The starting design was a 121-residue nanobody that had no well-defined predicted position on its target, a colicin immunity protein from Enterobacterales. Nothing was measured in a laboratory: the structures were predicted by computer, and every outcome was judged from those predictions.

Target sequence: MSIYLKDYIDSFIEKKITADEFADSYMSKWKCERDGNLLEKDEDHLSELLSSTFCLADMYNPDDDREEYELNEDQLRDGINKLVLDYLTKK

Starting nanobody: QVQLVESGGGLVQAGGSLRLSCAASGYTEDIYILGWFRQAPGKEREGVAAMYLKYGNPLYADSVKGRFTISRDKGKNTVYLQMDSLKPEDTATYYCAAETSTKIRNFDFHWGQGTQVTVSS

Predicted complex (target, then binder):
Amino acid sequence: MSIYLKDYIDSFIEKKITADEFADSYMSKWKCERDGNLLEKDEDHLSELLSSTFCLADMYNPDDDREEYELNEDQLRDGINKLVLDYLTKK
Amino acid sequence: QVQLVESGGGLVQAGGSLRLSCAASGYTEDIYILGWFRQAPGKEREGVAAMYLKYGNPLYADSVKGRFTISRDKGKNTVYLQMDSLKPEDTATYYCAAETSTKIRNFDFHWGQGTQVTVSS
């Protein structure tokens, strides 16, 4: 049973999954859809949300060795919240 | 079909408060997110606050954090925007909007007519 990328984002915002689970699952699914050319089928604003979310997930690091550009859980959640609000605004 | 009706706009002095209401009707079981958006003359529309209705998780724009609070009535598809410490730059037409989820990769948006908020200095 497949969960779409948007559903992963919504589940993370609703705190149904952890940041570790979200980042791993989201990036894996995103790469699978990219390689299958499925990302190109999304409406432009949704596509921007999904791609920008991948960039944030890629910068997520749960550990103490985090670089300045990397994100902890709170920063990841805040960044994704802003992306979702921007996406809703542009619809 | 979802219908959204905003109310509660008006004229208020800087530092004052207003409470906006958005009542949703129609096929409301599919409403996933309800939110507030605003547009001032000559500016692009911006998101203000939104709420995931199932668990009540709020989202806020940085410009309104700490001053505005989104809330809802339990068991009803009505959301409120409590606007405190209002500033002249908050002057705008405020719109309620809803995202409904039907199928994978299919999201519909529904917009209200808007309510005017004017903050005088």
């Amino acid at each position: 049973m497949s969960i779409y990328l948007k559903d992963y984002i919504d589940s993370f915002i609703e705190k149904k999954i952890t940041a570790d689970e979200f980042a791993d699952s989201y990036m894996s699914k995103w790469k699978c859809e990219r390689d299958g050319n499925l990302l190109e089928k999304d409406e432009d604003h949704l596509s921007e949300l999904l791609s920008s979310t991948f960039c944030l997930a890629d910068m997520y690091n749960p550990d103490d060795d985090r670089e300045e550009y990397e994100l902890n859980e709170d920063q990841l959640r805040d960044g994704i919240n802003k992306l979702v609000l921007d996406y809703l605004t542009k619809k | 079909q979802v219908q959204l009706v905003e109310s509660g706009g008006g004229l208020v002095q800087a530092g004052g408060s207003l409470r906006l209401s958005c009542a949703a009707s129609g096929y409301t079981e599919d409403i996933y997110i309800l939110g507030w958006f605003r547009q001032a003359p000559g500016k692009e529309r911006e998101g203000v606050a939104a709420m995931y209705l199932k668990y009540g998780n709020p989202l806020y724009a940085d410009s309104v954090k700490g001053r505005f609070t989104i809330s809802r009535d339990k068991g009803k598809n009505t959301v409120y925007l409590q606007m405190d410490s209002l500033k002249p730059e908050d002057t705008a037409t405020y719109y309620c909007a809803a995202e409904t989820s039907t199928k994978i990769r299919n999201f519909d948006f529904h917009w209200g007519q808007g309510t005017q908020v004017t903050v005088s200095s």

Residues are numbered sequentially along each chain, not by an antibody scheme. Every mutation was made in the nanobody, and each trial was compared with the parent, the best design up to that point.

## Trial 1: Y32F

Y32F removed a hydroxyl from CDR1, where the tyrosine had no reliable contacts to describe. Computed binding stayed about level, and the parent was retained. The variant was just as uncertainly placed, so the trial said little about this position.

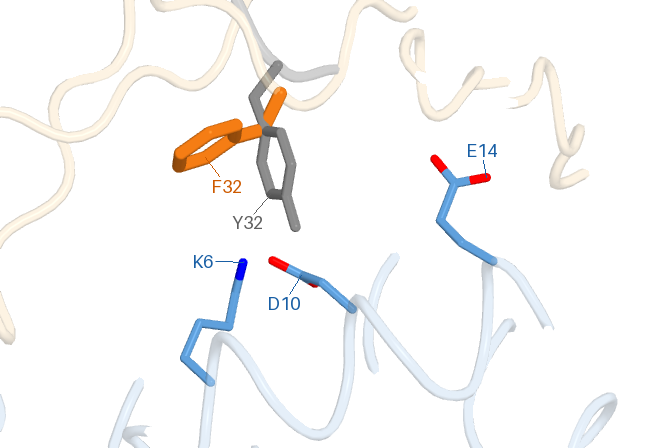
Y32F near target K6, D10 and E14, with the old side chain gray, the new one orange and target residues blue. These views use one predicted model apiece and draw its polar contacts as dashes; some don't hold up in repeat predictions, and the text doesn't count them.

## Trial 2: F109M

F109M replaced a CDR3 phenylalanine whose partners were likewise unknown. The variant was a better predicted binder and became the parent. It took up a definite position, with M109 against the target's L88 and terminal K91. A flexible, nonpolar chain probably fitted between the leucine and the lysine's hydrocarbon stem more easily than a rigid ring.

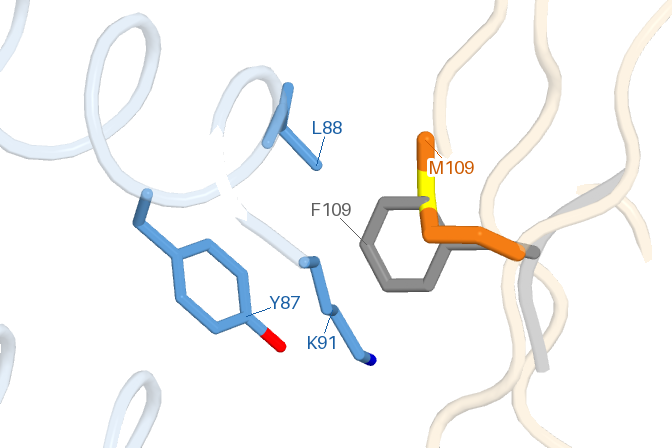
F109M with target Y87, L88 and K91.

## Trial 3: Y55T and F107Y

Y55T changed a CDR2 tyrosine that lay against target E14 and K16, with a backbone hydrogen bond to E14. F107Y changed a CDR3 ring that touched target Y4, K6 and L46 and bonded through its backbone to K91. The modelled interaction got stronger, and both mutations were carried forward.

T55 touched and hydrogen-bonded to target E14, a natural partner for a short hydroxyl side chain, but left K16. Y107 kept target Y4, K6 and the backbone bond. Neither mutation was tested alone, so the gain belonged to the pair.

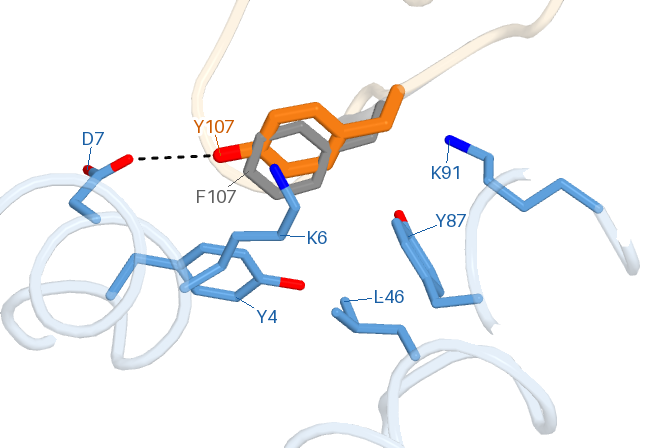
F107Y with target Y4, K6, D7, L46, Y87 and K91.

## Trial 4: M109W

M109W put a large aromatic group where methionine had rested on target L88 and K91. Computed binding went down, and methionine stayed. W109 reached the same partners, but binder L59, E99 and Y107 lost contacts with target V84, Y87 and K91, respectively. The ring may have nudged the nanobody out of place, consistent with phenylalanine also faring worse than methionine here.

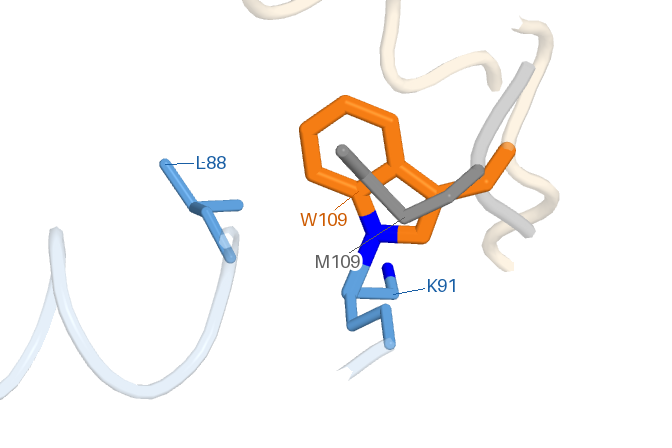
M109W with target L88 and K91.

## Trial 5: Y52E

Y52E replaced a CDR2 tyrosine that hydrogen-bonded to target D10 and lay across D10, I13 and E14 on a helix. The result was a far poorer predicted binder and was discarded. It no longer had a dependable placement. Glutamate presumably both gave up the ring's broad contact and brought negative charge between acidic residues.

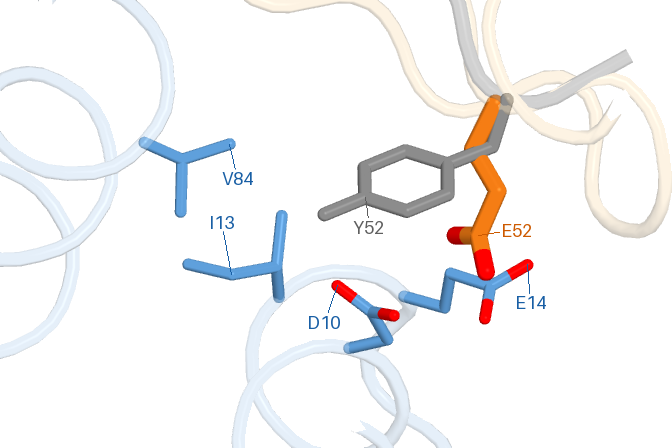
Y52E, overlaid on the parent's pose, with target D10, I13, E14 and V84.

## Trial 6: L59A

L59A shortened a CDR2 leucine that sat against N81, V84 and L85 on the target's C-terminal helix. The modelled interaction became much weaker, so the parent stood. The prediction could not settle on an arrangement for the complex. A methyl group was probably too short to cover this largely nonpolar patch.

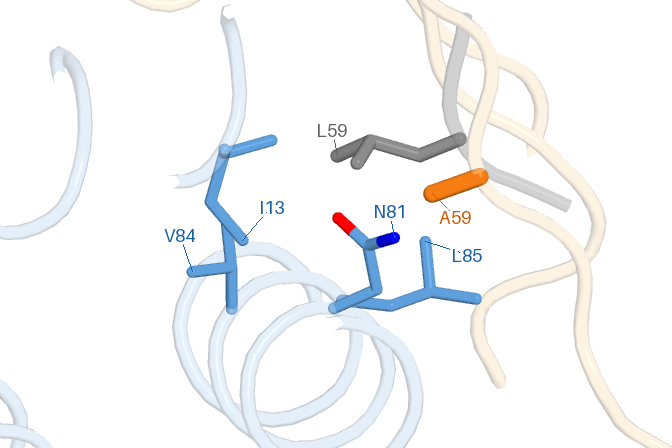
L59A with target I13, N81, V84 and L85.

## Trial 7: Y52N

Y52N put a small, neutral amide in place of the ring spanning target D10, I13 and E14. Computed binding fell steeply, and the mutation was dropped. Again no reliable complex emerged. Since asparagine is uncharged, repulsion was not needed to explain a loss here, and the missing ring surface seemed the common cause.

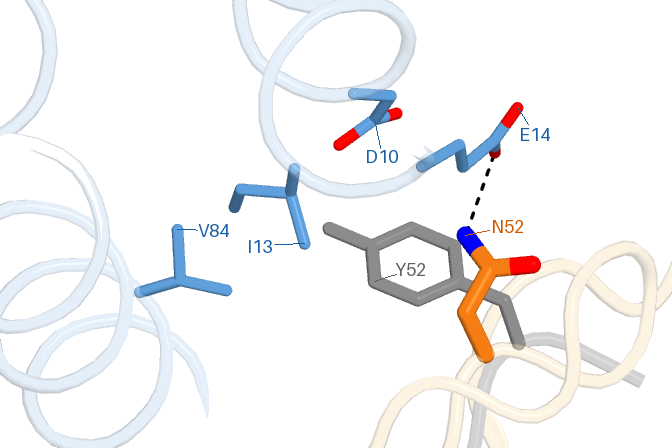
Y52N with target D10, I13, E14 and V84.

## Trial 8: Y52M

Y52M exchanged the same tyrosine, with its hydrogen bond to target D10, for a long nonpolar chain. This was a poorer predicted binder, and Y52 remained. M52 still covered target D10, I13 and E14, but without the bond. Binder L59 also left target V84, while binder D62 and E99 lost salt bridges to target K82 and K91. Nonpolar bulk apparently supplied only part of what tyrosine offered.

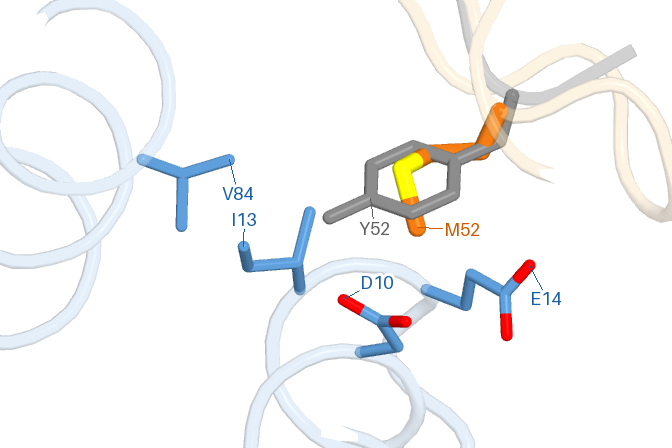
Y52M with target D10, I13, E14 and V84.

## Trial 9: Y107G

Y107G removed the CDR3 side chain that leaned on target Y4 and K6, at a residue whose backbone bonded to K91. The modelled interaction was essentially unchanged, and the parent was kept. G107 preserved the backbone bond. Elsewhere, binder Y32 gained a hydrogen bond to target E14 and binder E99 lost one to Y87. Despite its contacts, the ring appeared dispensable.

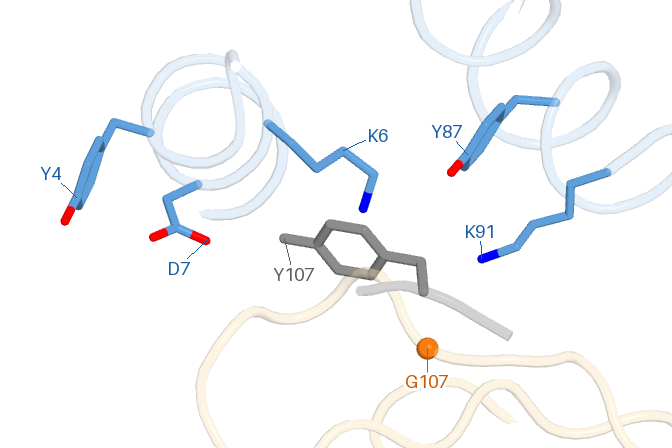
Y107G with target Y4, K6, D7, Y87 and K91.

## Trial 10: Y32K

Y32K introduced a positive charge in CDR1, where tyrosine now touched and hydrogen-bonded to target D10. Computed binding went up sharply, and the variant became the parent. K32 formed salt bridges with target D7 and D10, which lie a helical turn apart. Matching that acidic pair probably outweighed the costs to binder E99, which lost its salt bridge to target K91 and ended up near the like-charged D10.

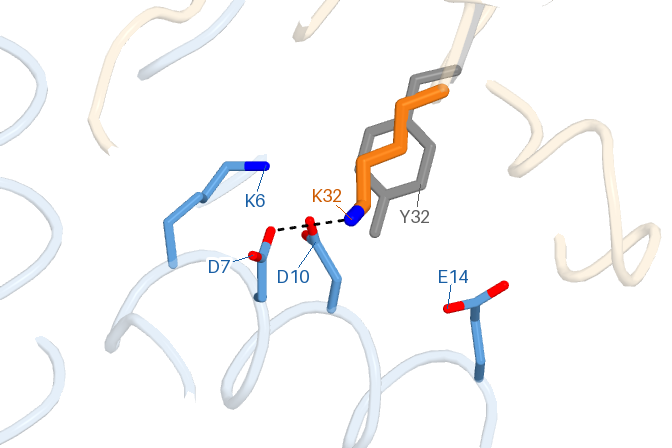
Y32K with target K6, D7, D10 and E14.

## Trial 11: R105K and Y107V

R105K altered a CDR3 arginine that touched target Y4 and formed salt bridges with E33 and D42. Y107V replaced the tyrosine, which in this parent met target Y4, K6 and L46 and hydrogen-bonded to D7 and, by its backbone, K91. The variant was neither a better nor a poorer predicted binder, and was not adopted.

K105 found no lasting partner, and V107 kept only the backbone bond. So much contact was shed without penalty that these side chains seemed secondary, although the mutations could have offset each other.

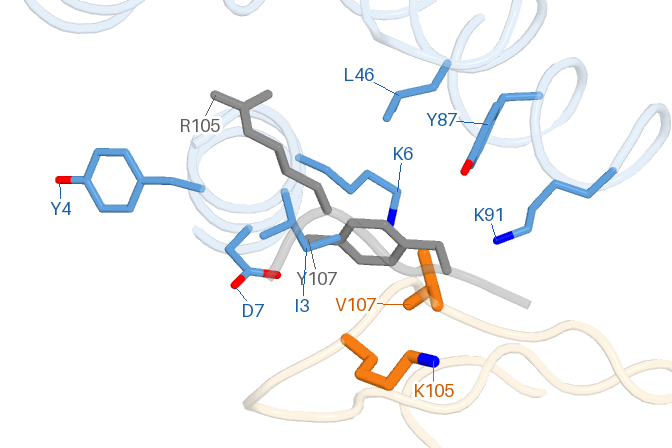
Y107V and R105K with target I3, Y4, K6, D7, L46, Y87 and K91.

## Trial 12: Y52H and R105T

Y52H placed a smaller ring at the site facing target D10, I13 and E14, while R105T removed the arginine that met target Y4, E33 and D42. The modelled interaction got far weaker, and both were rejected. H52 kept target I13 and E14 but lost D10, T105 made no stable contact, and binder L59 left target V84. Earlier trials made position 52 the likelier cause, but this one could not separate them.

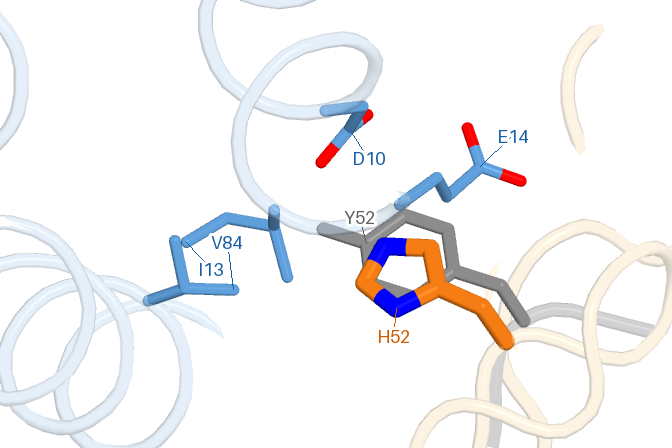
Y52H with target D10, I13, E14 and V84.

## Trial 13: E99A

E99A removed a CDR3 glutamate that formed a salt bridge with target K6, hydrogen-bonded to Y87 and touched L88, while lying close to the acidic D10. Computed binding declined, so E99 stayed. A99 only grazed target L88, and binder K32 traded its salt bridges with target D7 and D10 for one with E14. The glutamate may have helped hold this charged network in register, which mattered more than its nearness to a like charge.

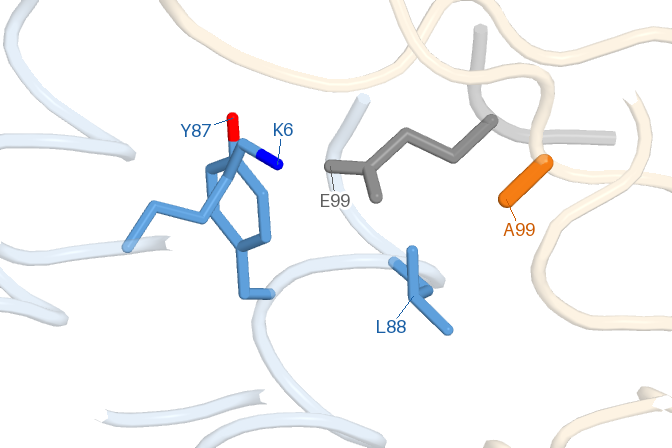
E99A with target K6, Y87 and L88.

## Trial 14: L59E

L59E put an acid in place of the leucine, then resting on target N81 and V84. The variant was a much poorer predicted binder and was set aside. E59 touched and hydrogen-bonded to target N81, but lost V84 and approached the negative D78. Binder K65 also came near target K82. Lost nonpolar contact was probably compounded by repulsion.

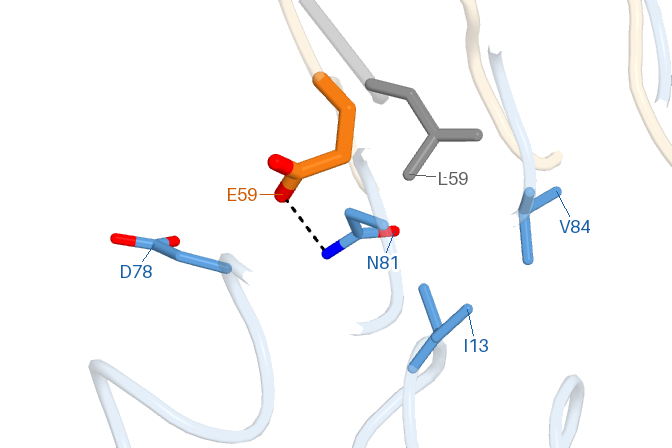
L59E with target I13, D78, N81 and V84.

## Trial 15: D108N

D108N neutralized a CDR3 aspartate that only brushed target K91. Computed binding held roughly steady, and the parent continued. N108 was equally peripheral. Neighbouring contacts shifted, including loss of the salt bridge between binder R105 and target E33, but the charge at position 108 seemed to matter little.

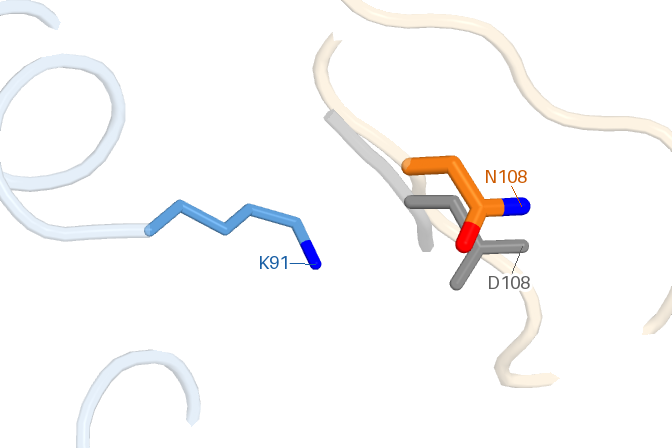
D108N with target K91.

## Trial 16: Y52K and Y107R

Y52K replaced the tyrosine lying on target D10, I13 and E14, and Y107R replaced the one contacting target Y4, K6, D7, L46 and K91. The modelled interaction weakened greatly, and neither was kept. The complex had no trustworthy geometry from which to read contacts. Losing Y52 could have been enough, though the arginine's share was unknown. Nearby acids evidently did not guarantee that added positive charge would help.

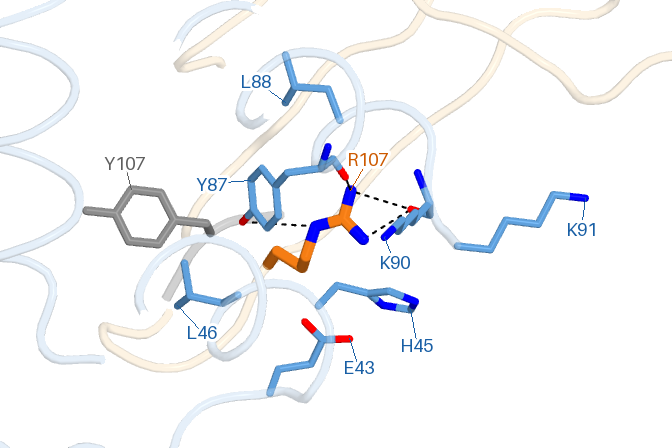
Y107R with target E43, H45, L46, Y87, L88, K90 and K91.

## Trial 17: L59N

L59N swapped the leucine on target N81 and V84 for a polar residue of similar size. Computed binding went down, and leucine was retained. N59 touched target N81 and hydrogen-bonded to its backbone, but did not contact V84. As with glutamate, a new hydrogen bond apparently could not repay the lost hydrophobic contact, though the neutral amide cost less.

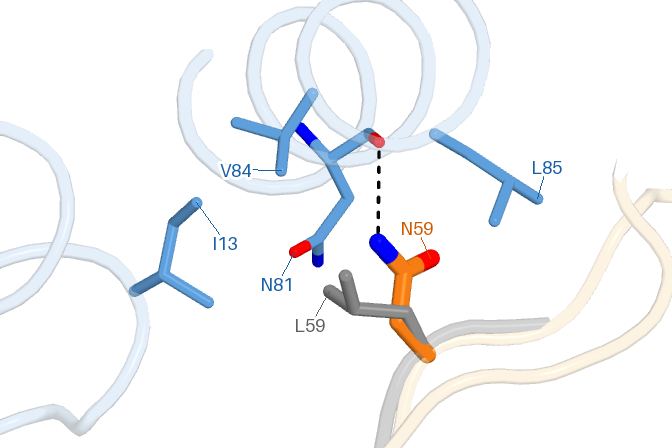
L59N with target I13, N81, V84 and L85.

## Trial 18: N57V

N57V changed a CDR2 asparagine that touched target E14 and hydrogen-bonded to the backbone of I13. The modelled interaction grew stronger, and the mutation was kept. V57 gave up the bond and nestled against both target I13 and E14. Covering the isoleucine with a branched nonpolar group was probably worth more than a hydrogen bond that water could also supply.

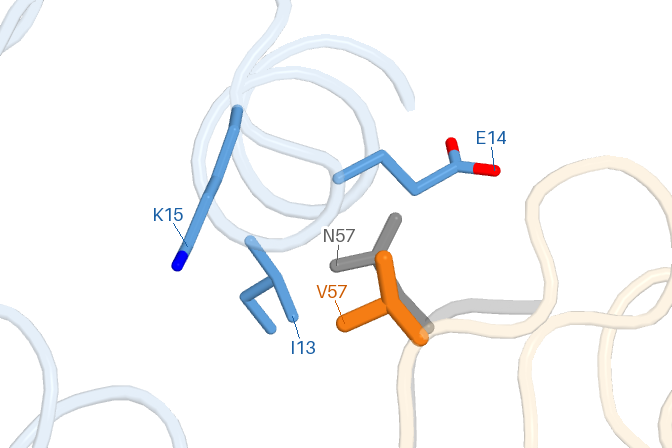
N57V with target I13, E14 and K15.

## The resulting design

The best design overall carried Y32K, Y55T, N57V, F107Y and F109M. It was a far better predicted binder than the start, with a confidently modelled interface. Its framework also took part: binder F37, R45 and G47 met target L88 or T89, and binder D62 and K65 formed salt bridges with target K82 and D78.

Final nanobody: QVQLVESGGGLVQAGGSLRLSCAASGYTEDIKILGWFRQAPGKEREGVAAMYLKTGVPLYADSVKGRFTISRDKGKNTVYLQMDSLKPEDTATYYCAAETSTKIRNYDMHWGQGTQVTVSS

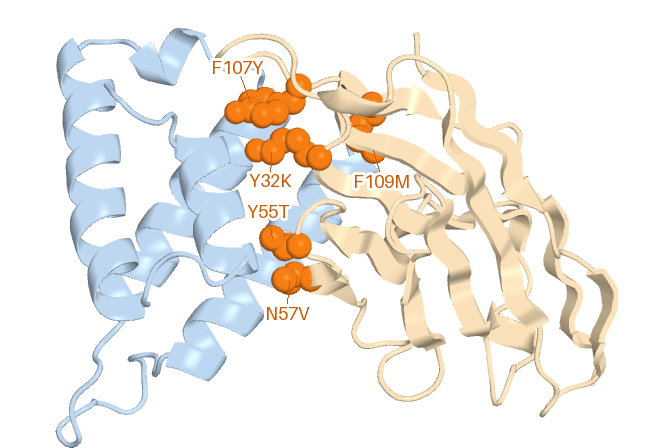
The whole final complex, with the target pale blue, the binder pale orange and side chains that differ from the start as orange spheres.

## What the target wanted

On the target helix bearing K6 to E14, the predictions favored closely matched chemistry. They called for lysine at binder position 32 facing target D7 and D10, glutamate at 99 facing target K6, and tyrosine at 52 to cover target D10, I13 and E14 while bonding to D10. Valine at 57 suited target I13, and threonine at 55 met target E14, though its own contribution was never isolated.

Along the target's C-terminal helix, they favored nonpolar side chains of moderate size: leucine at binder position 59 against target V84, and flexible methionine at 109 against target L88 and K91. The side chains at binder positions 107 and 108, and perhaps 105, left more freedom.

The predictions weighed against replacing binder Y52, trimming E99, placing an aromatic ring at 109, or making 59 small, polar or, especially, acidic beside target D78.